Side-chain choices for a nanobody against a HicA family toxin

A tyrosine on a beta strand marks this binding site, with a valine, an isoleucine, histidines and an arginine around it. The target is a HicA family toxin from a type II toxin-antitoxin system of Methanomicrobiales, and the binder is a nanobody.

Target sequence: MKLPRITGEKVISALKKAGFEVVGIRGSHHYLHHPRRGAIVTVPVHSKKTLAPKTLQAILLQAGISPEEFQALL

Starting nanobody: EVQLVESGGGLVQPGRSLTLSCAASGFTDPGPLMGWYRQAPGKQRELVAAIADDIIVYADSVKGRFTISRDNAKNSIYLQMNSLRPEDTALYYCAALEDTEDDQKQYWGQGTQVTVSS

This is the structural model for those sequences.
Amino acid sequence: MKLPRITGEKVISALKKAGFEVVGIRGSHHYLHHPRRGAIVTVPVHSKKTLAPKTLQAILLQAGISPEEFQALL
Amino acid sequence: EVQLVESGGGLVQPGRSLTLSCAASGFTDPGPLMGWYRQAPGKQRELVAAIADDIIVYADSVKGRFTISRDNAKNSIYLQMNSLRPEDTALYYCAALEDTEDDQKQYWGQGTQVTVSS
């Protein structure tokens, strides 16, 4: 399944639906943590810029979210 | 080359304490996100605690018992584990996330065993 070209903001919104919480921001990077699932990820947010495909793939791997699960959260 | 070396694991009785250490080297980012994960037999690896500058998080299961800290002069992080329980038995990994604008790399240590048993 091909991952969409979406902004970091939309990725954060989807992760929040999966139970992640924003726990801090460092520069353009938002840190999200799922305390019960046991995952922390960083999501770069740049105005209107979509994430590189490799970056999105890495975020989903670290979050433990499949591409199918992610698509359902958009 | 990035290296993460854990130490401090062992066998302890319930209610006792241990301190884990992780020495890091080879990072180009002066302050990567670092943390401790653990994996018990038959379970998935889970985040225990993480630290990036003043951002500190803990898994709900360890809040109030475990403390993560960082010593920038030694380029090391520590996990103080108090009031240990049998459920804390696991292989504990140091991890670091080095990210750039277009790439993120996760690095892992080899792990140090913590066993909590009577």

Numbering runs sequentially along each chain and follows no antibody scheme. Every structure here, and every gain, loss or tie, is computed rather than measured.

At the start, the binder's Leu33, Ala50, Ala52, Ile55 and Val57 cover a patch formed by target Val23, Gly24, Tyr31, His33 and Ile40. Framework Leu47 makes a backbone hydrogen bond with target Gly38, CDR2's Asp53 forms a salt bridge with target Arg26, and CDR3 reaches target His29, Thr42 and Thr55.

What does I55Y do in CDR2? The mutant ranks lower than the start and is dropped. Ile55 rests against target Val23, Gly24 and Tyr31, but the tyrosine version cannot be placed reliably on the target, so there are no new contacts to explain the decline.

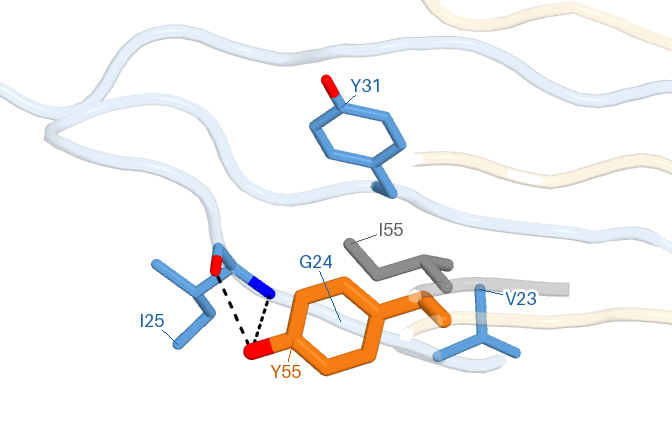
I55Y near target Val23, Gly24 and Tyr31, with the old side chain in gray, the new one in orange and target residues in blue. Here and below, any dashes link polar atoms that lie close in one sampled model; the text goes by what most predictions agree on, which may be fewer bonds.

How does D99V fare in CDR3? It is predicted to boost binding and gives the best design so far. Asp99 touches target His29 and hydrogen-bonds to Thr42, whereas valine lies against both. The binder's Asp103 and Gln104 also gain contact with target Thr55. A compact nonpolar group probably suits this spot because it avoids the cost of stripping water from a charge.

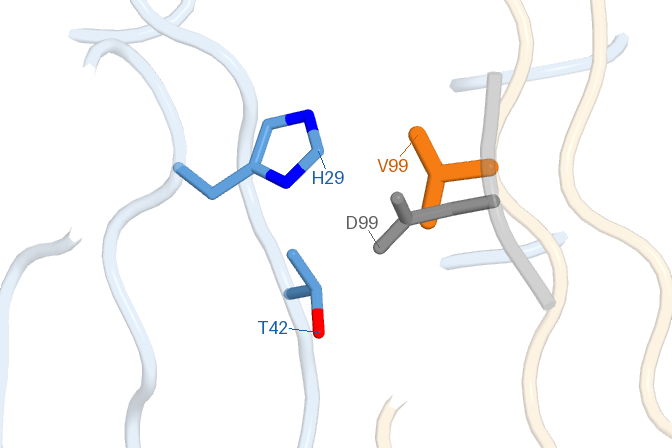
D99V beside target His29 and Thr42.

With Val99 kept, what comes of pairing L33I in CDR1 with L97K in CDR3? This mutant is expected to be a weaker binder, and both leucines stay. Ile33 still meets target Tyr31 and Ile40, while Lys97 keeps the contact with target Gln62 and adds hydrogen bonds to it and to the Ile40 backbone. Elsewhere, binder Gly31 loses its bond to target Arg26, and binder Asp103 leaves target Lys54. The new bonds apparently do not repay the costs, though neither substitution can be blamed alone.

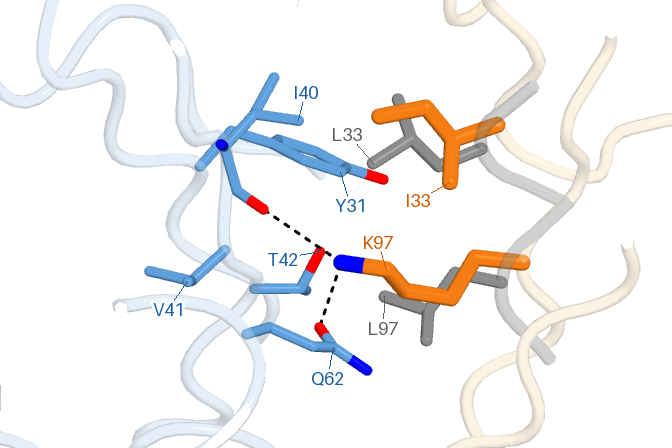
L33I and L97K with target Tyr31, Ile40, Thr42 and Gln62.

What happens with I55W? The ranking is about level, so isoleucine remains. In the best design so far, Ile55 touches target Gly24 and Tyr31, and tryptophan extends this to Val23 and Ile40. Other contacts are traded: binder Asp60 gains target Pro35, for instance, while binder Ala52 loses Tyr31. These changes may cancel. Since so large a ring is tolerated, bulk alone cannot explain the tyrosine result.

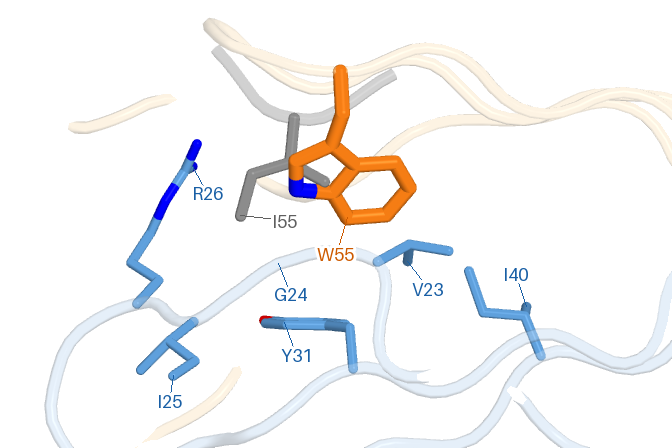
I55W among target Val23, Gly24, Tyr31 and Ile40.

How do G31A in CDR1 and Y58F in CDR2 act together? They are predicted to be harmless, but bring no gain and are not kept. Ala31 lacks the glycine's backbone hydrogen bond to target Arg26, and either ring at binder position 58 only grazes target His33. That backbone bond appears dispensable, at least in this pairing.

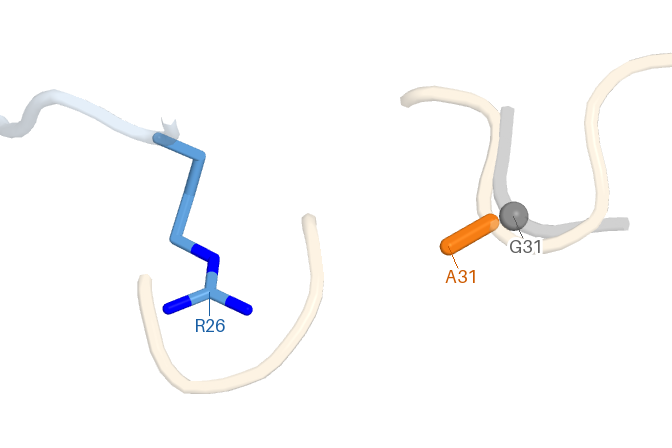
G31A next to target Arg26.

What follows from A50P with Y58W, both in CDR2? The mutant ranks far lower and is discarded. Beforehand, Ala50 sits against target Ile40 and Tyr58 skims target His33; afterward, the model offers no trustworthy arrangement of the complex. Proline removes a backbone hydrogen-bond donor and could distort the binder's strand, but the larger tryptophan could also contribute.

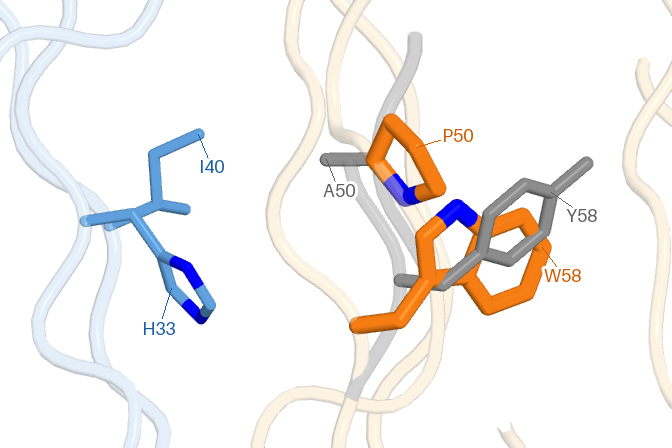
A50P and Y58W, laid onto the earlier design's pose, with target His33 and Ile40.

What is the effect of lengthening a CDR3 acid with D103E? The rank hardly moves, and aspartate stays. Glutamate gives up the contact with target Lys54 but keeps the hydrogen bond to target Thr55. That bond uses the binder's backbone, which may be why the exchange matters so little.

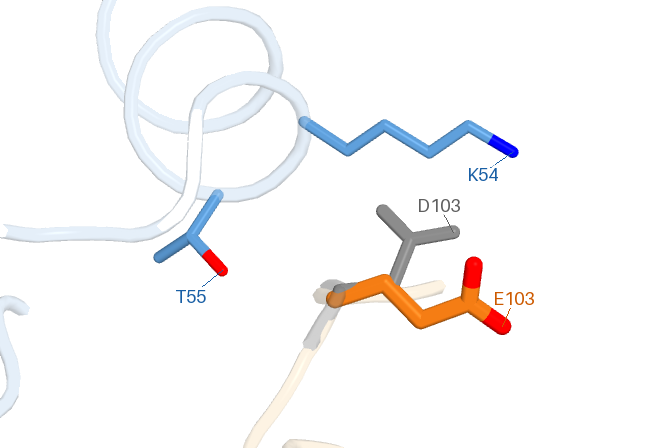
D103E near target Lys54 and Thr55.

And an aromatic ring in the same place, D103Y? This also ranks about the same and is set aside. Again the backbone bond to target Thr55 survives and the contact with Lys54 goes. Even with a lysine nearby, the binder does not seem to need a negative charge here.

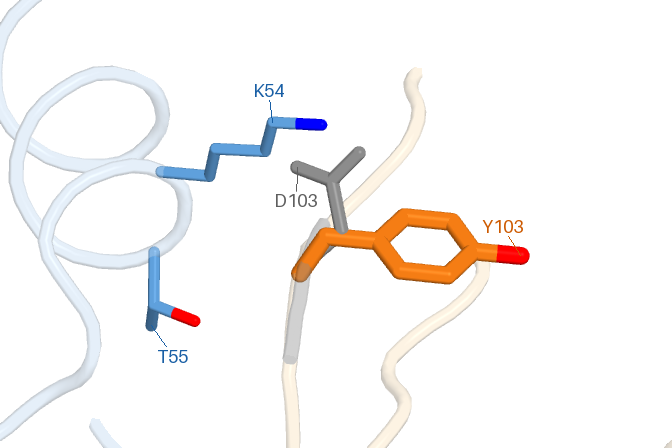
D103Y near target Lys54 and Thr55.

How does the site respond to A52F in CDR2? The mutant is expected to be a stronger binder and becomes the best design so far. Alanine reaches only target Tyr31, whereas phenylalanine spreads over Val23, Gly24 and Tyr31. Glycine has no side chain, so the target plausibly leaves room there for a flat ring to bury nonpolar surface. Binder Ile55 cedes its contacts with Gly24 and Tyr31, while framework Leu47 and Asp60 pick up target Ala39 and Pro35, respectively.

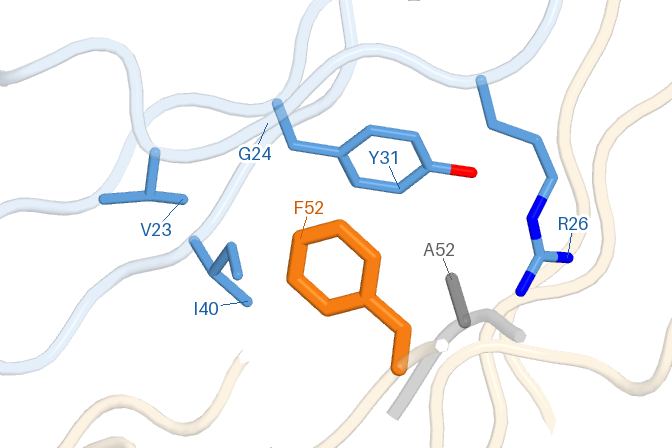
A52F with target Val23, Gly24, Arg26, Tyr31 and Ile40.

With Phe52 carried forward, what do V57A in CDR2 and D103T in CDR3 do? Together they are predicted to diminish binding sharply, and neither is kept. Val57 lies against target Val23 and His33, but Ala57 meets Gly38 and Ile40 in a shifted pose. Binder Leu47 loses its backbone bond to Gly38, and Phe52 leaves Val23. Binder position 103 only brushes target His29 either way, making the lost valine the likelier cause, though this pair cannot establish it.

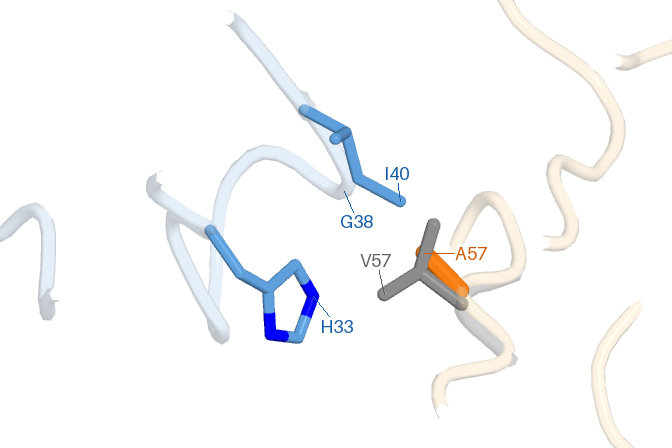
V57A with target His33, Gly38 and Ile40, the old binder laid onto the new pose.

What about adding a positive charge to CDR3 with T100R? It is predicted to be harmless, without benefit, so threonine stays. Both residues hydrogen-bond to target His29 through their backbone, which probably makes the side chain secondary. Binder Phe52 loses touch with target Gly24 at no evident cost.

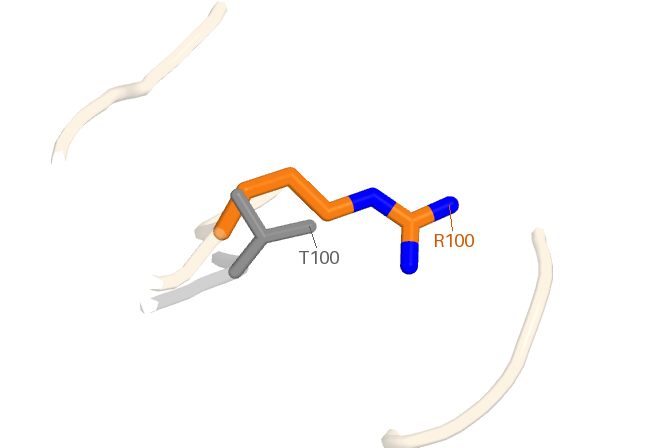
T100R, with no target residue close enough to be drawn.

How does replacing a CDR2 acid through D53M turn out? Predicted binding is essentially unchanged, and Asp53 is retained. The salt bridge with target Arg26 gives way to methionine resting against that residue. Arginine has a hydrocarbon stem as well as a charged tip, so nonpolar contact may compensate. Hydrogen bonds also rearrange in CDR3, where Asp103 takes over from Glu101 at target His29.

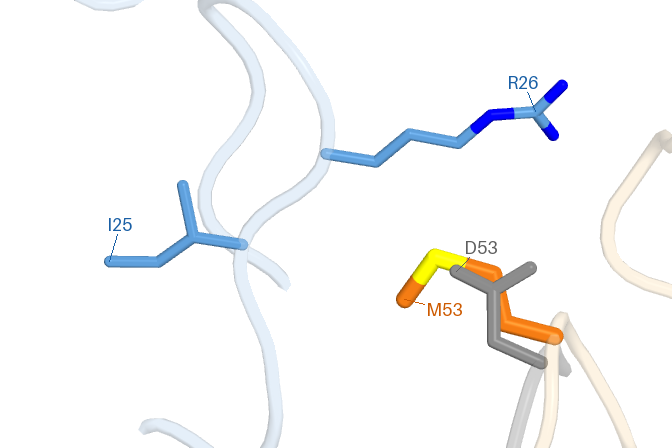
D53M beside target Ile25 and Arg26.

Where does the combination of A50I and D103S land? It ranks far below the best design so far and is rejected. Ala50 is only just in reach of target Ile40, while Ile50 meets His33 with the binder repositioned. Framework Leu47 loses its hold on target Gly38 and Ala39, and framework Tyr37 engages Gly38 instead. Ser103 has no lasting contact where aspartate had a marginal one. Crowding at position 50 is a reasonable guess, but isoleucine is not tested alone.

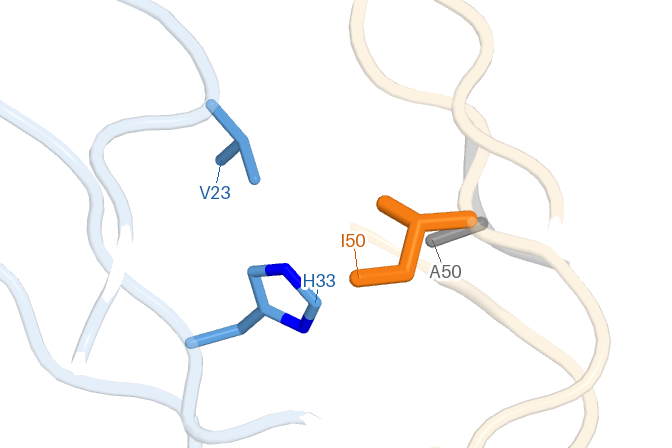
A50I with target Val23 and His33, the old binder laid onto the new pose.

What does V57T do by itself? It is predicted to be very harmful, so valine stays. Threonine has nearly the same shape, with a hydroxyl in place of a methyl, yet it moves from target Val23 and His33 to Gly38 and Ile40. Binder Leu47 again loses its backbone bond to Gly38. Taken with the alanine mutant, this suggests that position 57 needs both valine's bulk and its nonpolar surface to keep the binder seated.

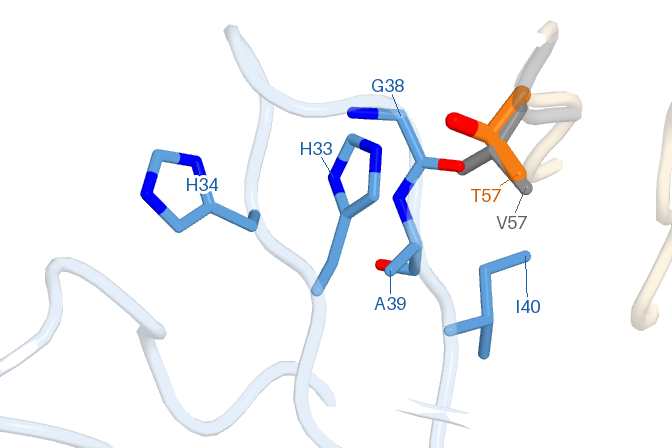
V57T with target His33, Gly38, Ala39 and Ile40, the old binder laid onto the new pose.

How does T100Q compare? It roughly ties with the best design so far and is not adopted. As with arginine, the backbone bond to target His29 persists, again suggesting that the side chain matters little. A salt bridge appears between binder Asp29 and target Arg26 without lifting the rank.

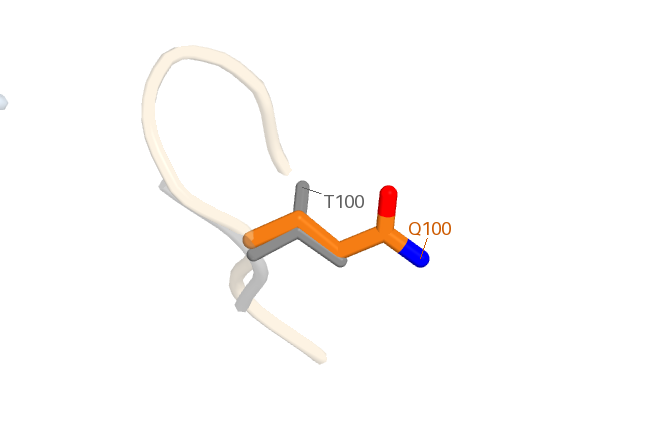
T100Q, with no target residue within drawing range.

What results from P32G in CDR1 together with D103Y? The pair is predicted to be helpful, and this mutant becomes the best design so far. Gly32, like the proline, scarcely reaches target Arg26, and Tyr103 makes no stable contact. The differences lie elsewhere: binder Asp29 forms a salt bridge with Arg26, and Phe52 adds target Arg26 and Ile40, while CDR3 loses polar contacts with target His29, His46 and Lys49. A more flexible CDR1 may let its neighbors settle around the arginine. D103Y alone is neutral, but that result comes from a design without Phe52, so the credit stays with the pair.

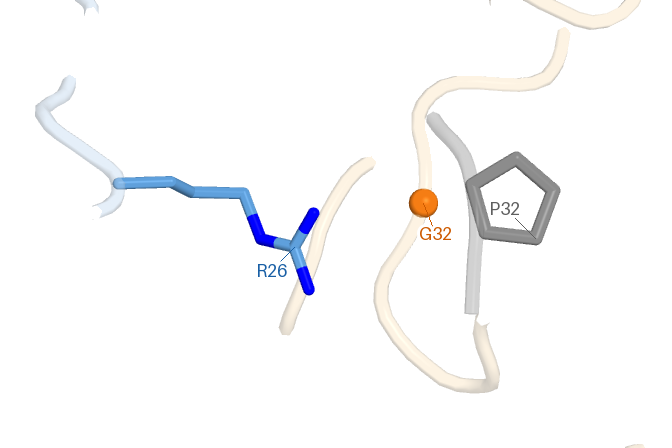
P32G near target Arg26.

On this background, what does the shortening in I55V do? The mutant ranks about the same, and isoleucine is kept. Ile55 now lies at the fringe of target Val23 and Gly24, and valine just skims Val23. With binder Phe52 covering that patch, there is probably little to lose.

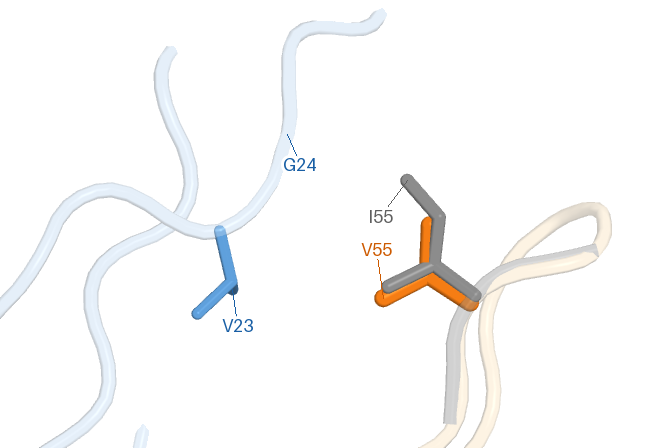
I55V near target Val23 and Gly24.

The best design overall carries P32G, A52F, D99V and D103Y. It ranks far higher than the start, and its interface is predicted with confidence.

Final nanobody: EVQLVESGGGLVQPGRSLTLSCAASGFTDPGGLMGWYRQAPGKQRELVAAIFDDIIVYADSVKGRFTISRDNAKNSIYLQMNSLRPEDTALYYCAALEVTEDYQKQYWGQGTQVTVSS

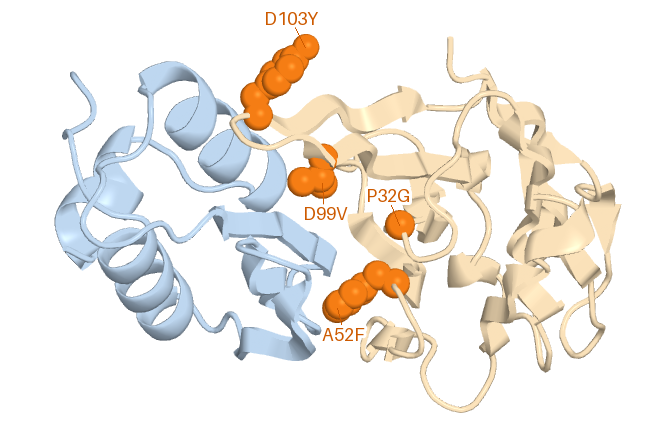
The whole final complex, with the target in pale blue, the binder in pale orange and the side chains that differ from the start as orange spheres.

The predictions favor a nonpolar binder surface over target Val23, Gly24, Tyr31 and Ile40, built from an aromatic ring at position 52, leucines at 33 and 47, a small alanine at 50 and valine at 57. They also prefer valine to aspartate at binder position 99, beside target His29. Around this core, binder Asp29 and Asp53 pair with target Arg26, though methionine serves about as well at 53, and binder Leu47 and Asp60 make backbone bonds to target Gly38 and Pro35. The binder's Gly32 and Tyr103 are favored together, while position 100 accepts each polar side chain tried.

The predictions argue against tyrosine at binder position 55, threonine at 57, the L33I and L97K pair, and the combinations that shrink Val57 or replace Ala50. Above all, they disfavor changes that pull binder Leu47 away from target Gly38, even when new contacts form elsewhere.